# Computed antibody designs against a MarR family transcriptional regulator

Target, a DNA-binding MarR family transcriptional regulator from Actinomycetes: MTSSHRRGPRTADVSSAVESAAEVLTALWDRTQQTSRTRVSPSQMQALAIVERHGQINLNGLAAELDAIPSSASRLCDRLQAAGLLTRAASVHNRREVMLALTRDGRALLAEIGRNRHQALARILADMSPDGREALLTGLSEFNDAVRSAGADEPWEQHA

Starting binder, an antibody Fv (VH and VL): VH: QVQLQQSGPGLVKPSQTLSLTCTVAGGSISSGIQWWSWIRQPAGKGLEWIGRIFSRRSTKYNPSLKSRVTISVDTSKNQFSLRLSSVTAEDTAVYYCARLLFDPRYWSFAMGVWGKGTTVTVSS VL: AIRMTQSPSSLSASVGDRVTITCQASQDIRIYLNWYQQKPGKAPKLLIYVANRLHTGVPSRFSGSGFGTDFTFTISSLQPEDIATYYCQQDFKPPWTFGQGTKLEIK

Co-folded model of the target and the binder:
């Protein structure tokens, strides 16, 4: 067991484990979405969530958050508007700027899906130890820092 | 209402280690999962982030100070601390502690609660 | 490190004026931009986080906007108690960095 430390933290093994765990979360996500009264695609859900977080956001801002080209974001917004979940409104800061916002139905759909997802996730988290939940959040924090550092020409930080 | 109470020496000699503490009042530092930070401001100048600590052990430091700085948590004293080694006159500043406003919806870390600051002078 | 540049460095305005301060990031920080107010001799105070959310207890005359690299802070109607230095700060990527500050004075 004296050399298992080096094998345990290898990036390739960790990548495989993370991918497997992400597939479990995706399946849970999909199952909770099937209980909603209105079916929306994953990209539609993402767009609605982004707009809800901002309150209002213009098309370029939404495209950037989605990591999508503006034409793709525009088509997505057209479908959501046709479904009655999204609307366009004038900006309170700049009357010439058109902002995207959720309708009452859009907010209600997000709230329903959000409740179902949080409930399902809460059951899983409740079966974890307190130390397990803390370790998960610590790992997610470090992961998020690494994601935000990707594509930058900065020196690597030492492990904390 | 959480409040942050700072303590530590106001005068430090060059080459010594600066040690500052921040005591959490109106709440427990061991309650939940908390994010803490140190910031400094030389007289008449802007703010410089020193580092942060999450959950007693996950740290990030400003690279400009990395080899000299340590941030730690002492749950028994309800405190978190800054150690800055090998100080020079360039380390003369007001030092602030802060509790971060972690918002999981955005994954953001604004500095929501600030201590009143400790003026530290590095001089012989 | 992400450099934050504020404009202007100082300004003077009258009570009731609309005041605008800008902040530019050297790279895309999406929405992760905060605004602080610092009165002389006091610690900074958080006003706005994630570009446009008012912190609890902050008067509604303060607002923020922006995305990516260009951000704006606005006081809709300047009050005498708003004399301070204002700082933007990014929390997108460590090291977290502040703008150089904007000193606001009342005529």
């Amino acid at each position: 067991m004296t050399s298992s430390h080096r094998r345990g933290p290898r990036t390739a093994d960790v990548s495989s484990a993370v991918e497997s765990a992400a597939e479990v979360l995706t399946a849970l996500w999909d199952r909770t979405q099937q209980t909603s009264r209105t079916r929306v695609s994953p990209s539609q859900m993402q767009a609605l969530a982004i707009v809800e977080r901002h309150g209002q956001i213009n098309l370029n801002g939404l495209a950037a958050e989605l990591d999508a080209i503006p034409s793709s974001a525009s088509r997505l917004c057209d479908r959501l508007q046709a479904a009655g979940l999204l609307t366009r409104a004038a900006s309170v800061h700049n009357r010439r700027e058109v902002m995207l916002a959720l309708t009452r139905d859009g907010r209600a759909l997000l709230a329903e899906i959000g409740r179902n997802r949080h409930q399902a996730l809460a059951r899983i988290l409740a079966d974890m130890s307190p130390d397990g939940r803390e370790a998960l959040l610590t790992g997610l924090s470090e992961f998020n820092d690494a994601v935000r550092s990707a594509g930058a020409d900065e020196p690597w930080e030492q492990h904390a | 209402q959480v409040q942050l109470q700072q303590s530590g020496p106001g005068l430090v000699k060059p080459s010594q280690t600066l040690s500052l503490t921040c005591t959490v009042a109106g709440g427990s530092i061991s309650s939940g999962i908390q994010w803490w930070s140190w910031i400094r401001q030389p007289a008449g100048k802007g703010l410089e982030w020193i580092g942060r600590i999450f959950s007693r052990r996950s740290t990030k430091y400003n690279p400009s100070l990395k080899s000299r700085v340590t941030i730690s948590v002492d749950t028994s004293k309800n405190q978190f601390s800054l150690r800055l080694s090998s100080v020079t006159a360039e380390d003369t500043a007001v030092y602030y502690c802060a509790r971060l406003l972690f918002d999981p919806r955005y994954w953001s870390f604004a500095m929501g609660v600030w201590g009143k600051g400790t003026t530290v002078t590095v001089s012989s | 490190a992400i450099r934050m540049t504020q404009s202007p460095s100082s300004l003077s305005a009258s009570v009731g004026d609309r005041v605008t301060i800008t902040c530019q990031a050297s790279q895309d920080i999406r929405i992760y931009l905060n605004w602080y107010q610092q009165k002389p001799g006091k610690a900074p105070k958080l006003l706005i986080y994630v570009a446009n959310r008012l912190h609890t207890g902050v008067p509604s005359r303060f607002s923020g906007s922006g995305f990516g690299t260009d951000f704006t802070f606005t006081i809709s109607s300047l009050q005498p108690e708003d004399i301070a230095t204002y700082y933007c700060q990014q929390d997108f990527k460590p090291p977290w960095t502040f703008g150089q500050g904007t000193k606001l004075e009342i005529k």

## The site and the starting interface

Every structure and every ranking below came from computational modelling, not from the laboratory, so each binding effect is a prediction. Binder residues carry the prefix H: or L: for their chain, and target residues carry none. Numbering runs sequentially along each chain and follows no antibody scheme.

The site was mostly helical. Its greasy centre was L137 and L140, flanked by T138, S141 and N144. Around them lay acidic residues (E52, E65, E134, D145 and, in a loop, D153) and two basic ones, R53 and R148.

In the starting model, H:W107 in CDR-H3 filled the centre, packing on L137, L140, S141 and N144, while H:I33 and H:F54 added greasy contacts to L137. H:R52 and H:R56 formed salt bridges with D145 and E134. The light chain gathered around R148 through L:Y32, L:D91 and L:F92, and H:Y106 lay against R53.

## CDR-H3 beside R53

The first design carried one mutation, Y to R at position H:106. It ranked better than the start and became the incumbent. H:Y106 had packed on target R53; H:R106 kept that packing and added a side-chain hydrogen bond to the backbone of R53. Light-chain contacts with E65, H54 and E52 also appeared. The extra hydrogen bond may have offset the awkwardness of placing arginine beside arginine.

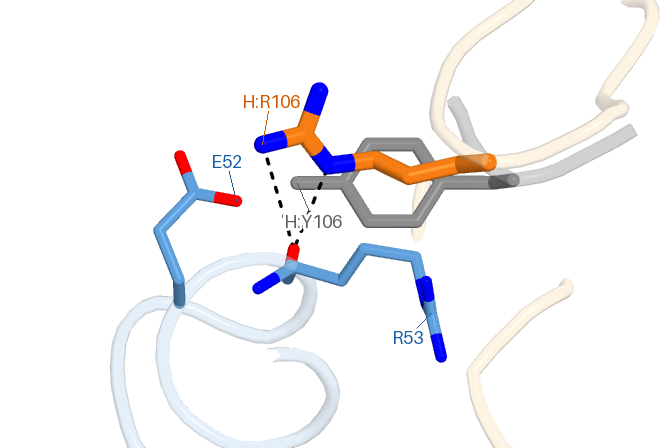
Close-up of Y to R at position H:106, with the old side chain gray, the new one orange, and target residues E52 and R53 blue. Dashes in these pictures mark polar contacts in a single prediction; the text goes by what most predictions agree on, which may be fewer bonds.

The next design combined K to H at position H:60, R to W at position H:106 and Y to W at position L:32. It ranked level with the incumbent, which was kept. H:H60 replaced a salt bridge to D145 with a hydrogen bond. H:W106 still packed on R53 but lost the bond to its backbone, and L:W32 packed on R148 without the hydrogen bond L:Y32 had made. The binder also shifted, exchanging some light-chain contacts for others. One reading is that broad aromatic packing made up for lost polar contacts, though the mutations were not separated.

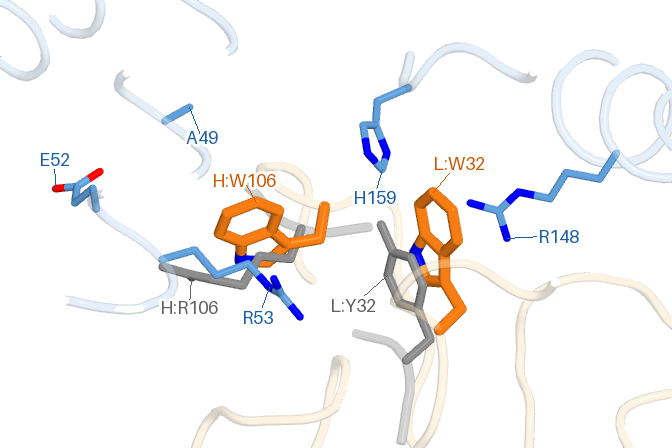
Close-up of R to W at position H:106 and Y to W at position L:32, with target residues A49, E52, R53, R148 and H159.

Another design paired R to E at position H:106 with N to T at position L:52. It was predicted to bind worse than the incumbent, which stayed in place. H:E106 made only marginal contact with R53 and R148, despite carrying the opposite charge. L:T52 held no lasting contact, whereas L:N52 had hydrogen bonded to the backbone of H54. The pose moved, and L:R30 lost its salt bridge with E65. The thinner set of contacts is consistent with the result, but the two mutations cannot be told apart.

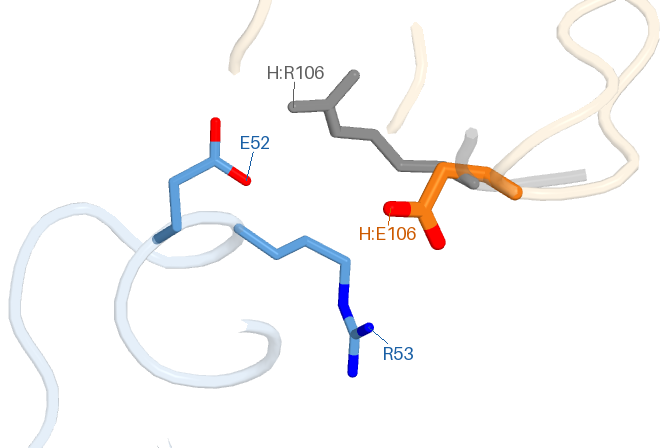
Close-up of R to E at position H:106, with target residues E52 and R53.

## CDR-L3 at R148 and the heavy-chain charges

Three light-chain mutations came together next: N to Y at position L:52, F to N at position L:92 and P to E at position L:94. This design ranked far worse, and the incumbent was unchanged. The model did not settle on a trustworthy placement, so the new contacts cannot be read. In the incumbent, L:F92 packed on R148 and L:P94 packed on D145. A glutamate at L:94 would bring negative charge towards D145, a plausible source of repulsion, but nothing here isolates it.

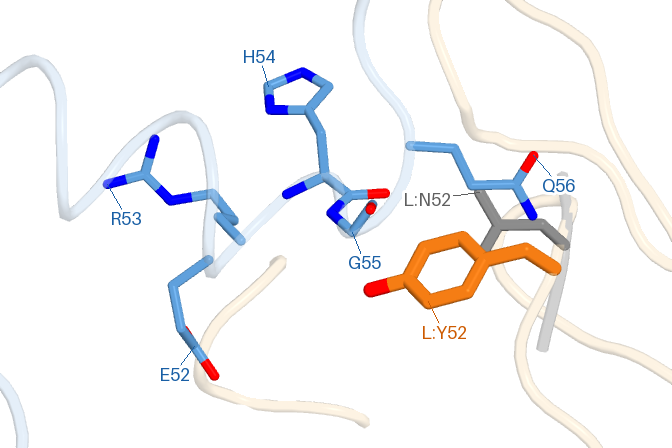
Close-up of N to Y at position L:52, with target residues E52, R53, H54, G55 and Q56.

The following design changed K to R at position H:60, R to K at position H:105 and R to Y at position H:106. It ranked better and became the new incumbent, which returned H:106 to its starting residue. Both charge-preserving swaps kept their salt bridges, H:R60 with D145 and H:K105 with E52. H:Y106 packed on R53 without the backbone hydrogen bond of H:R106. Elsewhere, the L:V50 backbone and the L:N52 side chain gained hydrogen bonds to R53, while L:R30 gave up its salt bridge with E65. Relieving the like charge between H:106 and R53 may have helped, but the credit belongs to the group.

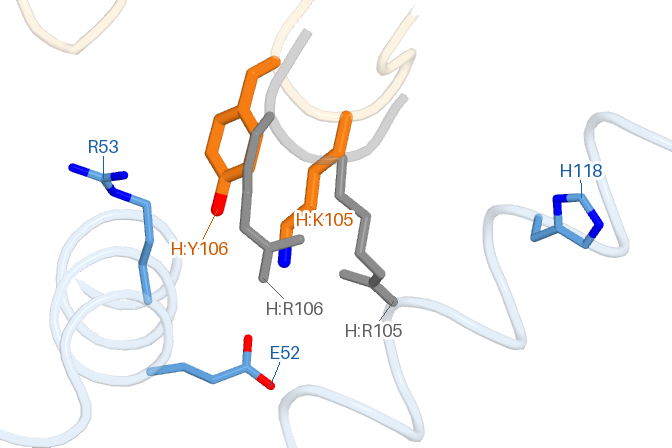
Close-up of R to Y at position H:106 and R to K at position H:105, with target residues E52, R53 and H118.

At position L:92, F to Y was then tried alone. The predicted result was essentially unchanged, and the incumbent was retained. Both residues packed on R148, and the backbone hydrogen bond to R148 was the same. Since both present an aromatic ring, near equivalence is unsurprising.

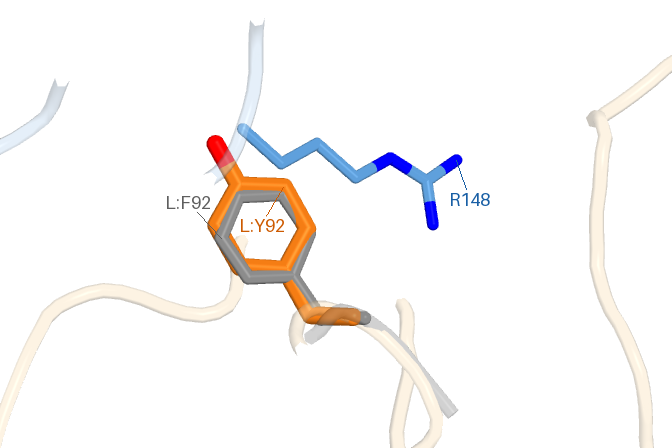
Close-up of F to Y at position L:92, with target residue R148.

The same position then received F to T, again alone. This design ranked far worse, so the incumbent remained. No reliable placement was obtained, and the fate of the R148 contact is unknown. Threonine is small and has no ring, so it probably could not replace the aromatic surface. With a single mutation, the drop can be assigned to this position.

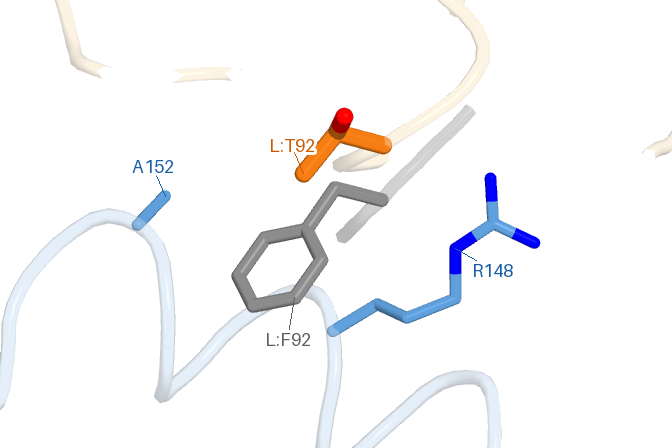
Close-up of F to T at position L:92, with target residues R148 and A152.

## The L137 patch and the light-chain edge

The next design made three conservative-looking mutations: I to V at position H:33, S to N at position H:55 and I to L at position L:31. It ranked worse, and the incumbent stood. H:V33 still packed on L137. H:N55 touched E134 but lost the hydrogen bond of H:S55, and L:L31 no longer held R53. The hydrogen bonds from L:V50 and L:N52 to R53 also vanished. The weakened grip on R53 may explain the decline, with no single mutation to blame.

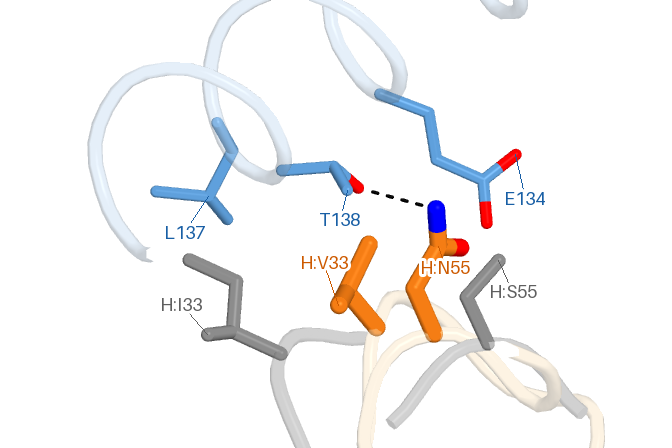
Close-up of S to N at position H:55 and I to V at position H:33, the old binder laid onto the new pose, with target residues E134, L137 and T138.

Two light-chain mutations followed, I to W at position L:31 and K to Y at position L:93. The design was predicted to bind worse than the incumbent, which was kept. L:W31 packed on R53 much as L:I31 had. L:K93 had packed on S149 and formed a salt bridge with D153; L:Y93 packed on R148 and S149 instead. Tyrosine is neutral and could not keep the salt bridge, a likely but unisolated contributor.

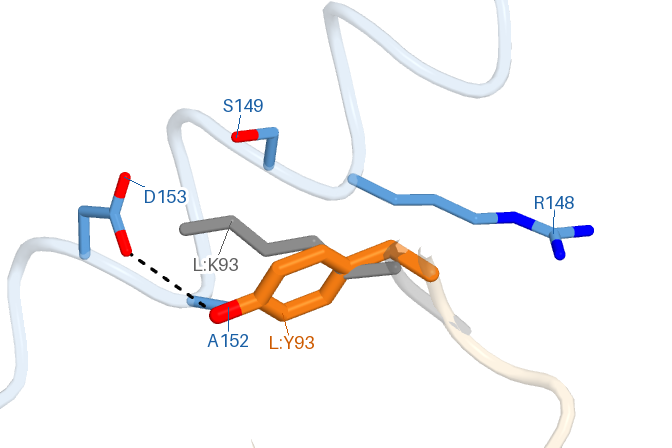
Close-up of K to Y at position L:93, with target residues R148, S149, A152 and D153.

Next came Y to F at position H:106 with Y to L at position L:32. The design ranked far worse, leaving the incumbent as it was. H:F106 kept its packing on R53 and even gained a backbone hydrogen bond to R148. L:L32, however, made only slight contact with R148, where L:Y32 had both packed and hydrogen bonded. The hydrogen bonds from L:V50 and L:N52 to R53 were lost too. Leucine has neither a ring nor a polar group to offer R148, which makes L:32 the likelier weak point, though not a proven one.

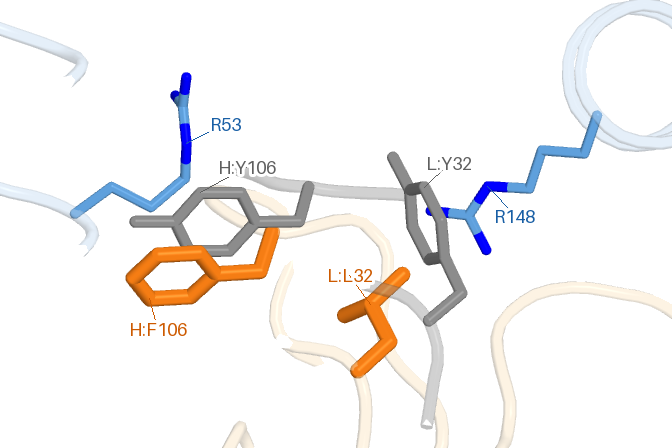
Close-up of Y to F at position H:106 and Y to L at position L:32, with target residues R53 and R148.

Three heavy-chain mutations were then combined: I to L at position H:33, S to G at position H:55 and R to K at position H:60. The design ranked about even with the incumbent, which was not replaced. H:L33 packed on L137 as before. H:G55 had no side chain with which to hydrogen bond to E134, and H:K60 only grazed D145 where H:R60 had formed a salt bridge. The contacts do not explain why these losses carried no net predicted cost.

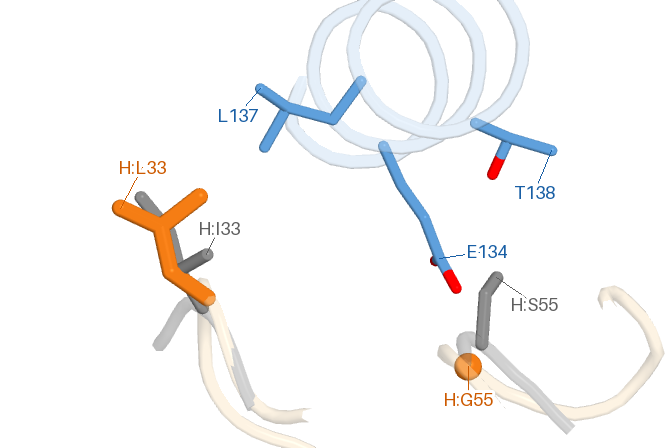
Close-up of I to L at position H:33 and S to G at position H:55, with target residues E134, L137 and T138.

## From CDR-L3 back to the greasy centre

The next design joined F to Y at position L:92 with P to L at position L:94. It ranked better and became the incumbent. L:Y92 kept both contacts with R148, and L:L94 packed on D145 as L:P94 had. L:K93 lost its packing on S149. Since F to Y alone had been neutral in the same background, the gain points to L:L94 or to the pairing. The listed contacts do not show why.

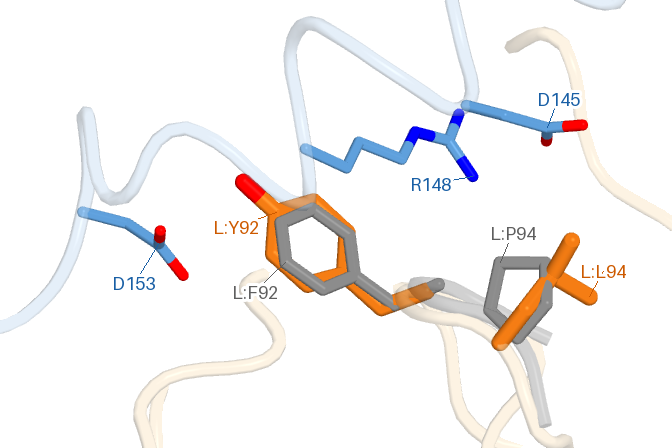
Close-up of F to Y at position L:92 and P to L at position L:94, with target residues D145, R148 and D153.

Mutations F to H at position H:54, D to Y at position L:28 and Y to N at position L:92 were tested together. The design ranked worse, and the incumbent was kept. H:F54 had packed on E134, L137 and T138; H:H54 packed on and hydrogen bonded to T138 alone. L:Y28 gained a hydrogen bond to E65, but L:N92 scarcely met R148. The pose shifted, bringing L:R30 close to the like charge of R53. Losing two aromatic side chains probably cost more than the new polar contacts returned.

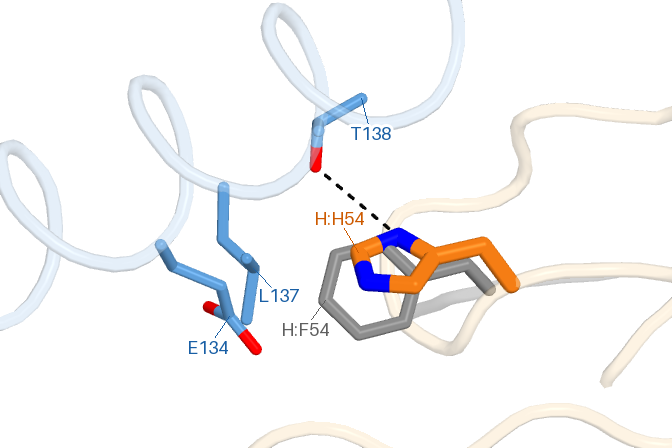
Close-up of F to H at position H:54, with target residues E134, L137 and T138.

A further design combined W to Y at position H:107, D to K at position L:28 and K to D at position L:93. It ranked far worse, and the incumbent held. H:Y107 hydrogen bonded to the backbone of S141 and still packed on N144, but the packing on L137 and L140 was gone. L:D93 exchanged the salt bridge with D153 for a hydrogen bond to S149, and L:K28 found little to touch. Tyrosine's smaller, more polar side chain probably suited the greasy centre less well, although the charge reversal at L:93 may also have hurt.

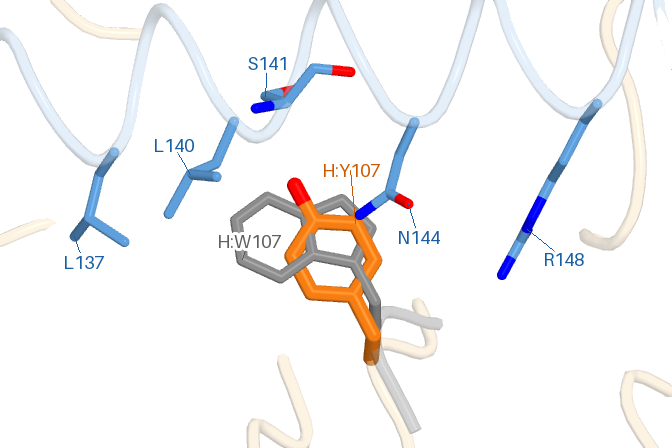
Close-up of W to Y at position H:107, with target residues L137, L140, S141, N144 and R148.

## The best design and what this target wants

The best design was therefore the incumbent carrying L:Y92 and L:L94. It differed from the start by K to R at H:60, R to K at H:105, F to Y at L:92 and P to L at L:94. It ranked far better than the start, with moderate confidence in its modelled interface.

Best design: VH: QVQLQQSGPGLVKPSQTLSLTCTVAGGSISSGIQWWSWIRQPAGKGLEWIGRIFSRRSTRYNPSLKSRVTISVDTSKNQFSLRLSSVTAEDTAVYYCARLLFDPKYWSFAMGVWGKGTTVTVSS VL: AIRMTQSPSSLSASVGDRVTITCQASQDIRIYLNWYQQKPGKAPKLLIYVANRLHTGVPSRFSGSGFGTDFTFTISSLQPEDIATYYCQQDYKLPWTFGQGTKLEIK

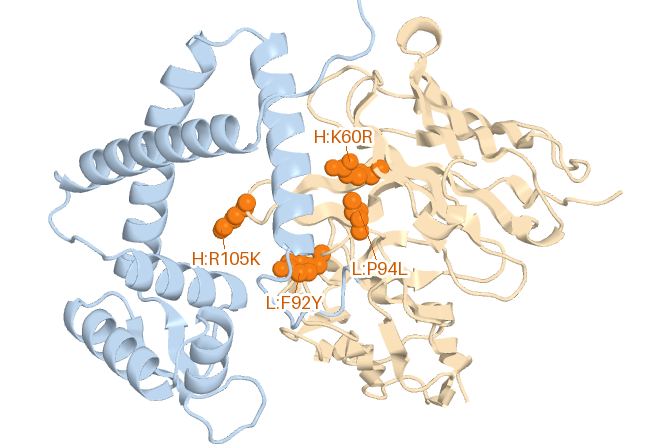
The whole final complex, with the target pale blue, the binder pale orange, and the side chains that differ from the start as orange spheres.

The predictions favor a large aromatic at L:92 against R148. This is the firmest lesson: F and Y were equivalent when swapped alone, T alone was far worse, and N appeared only in designs that lost ground. They also favor an aromatic at L:32, where W was tolerated in company and L was part of a severe loss.

At the L137 and L140 centre, they favor keeping W at H:107 and F at H:54, though their replacements were tested only in groups. H:33 should stay aliphatic; I and L look safer than V.

Around the rim, a basic residue suits H:105, facing E52, and L:93, near D153. R at H:60 belongs to the best design, but K and H there also appeared in designs that held level, so its salt bridge with D145 may not be essential. The same doubt covers the H:S55 hydrogen bond to E134. At H:106, beside R53, Y or R is favored and E is best avoided. L:94 appears to prefer a greasy residue, and an acidic one near D145 looks risky.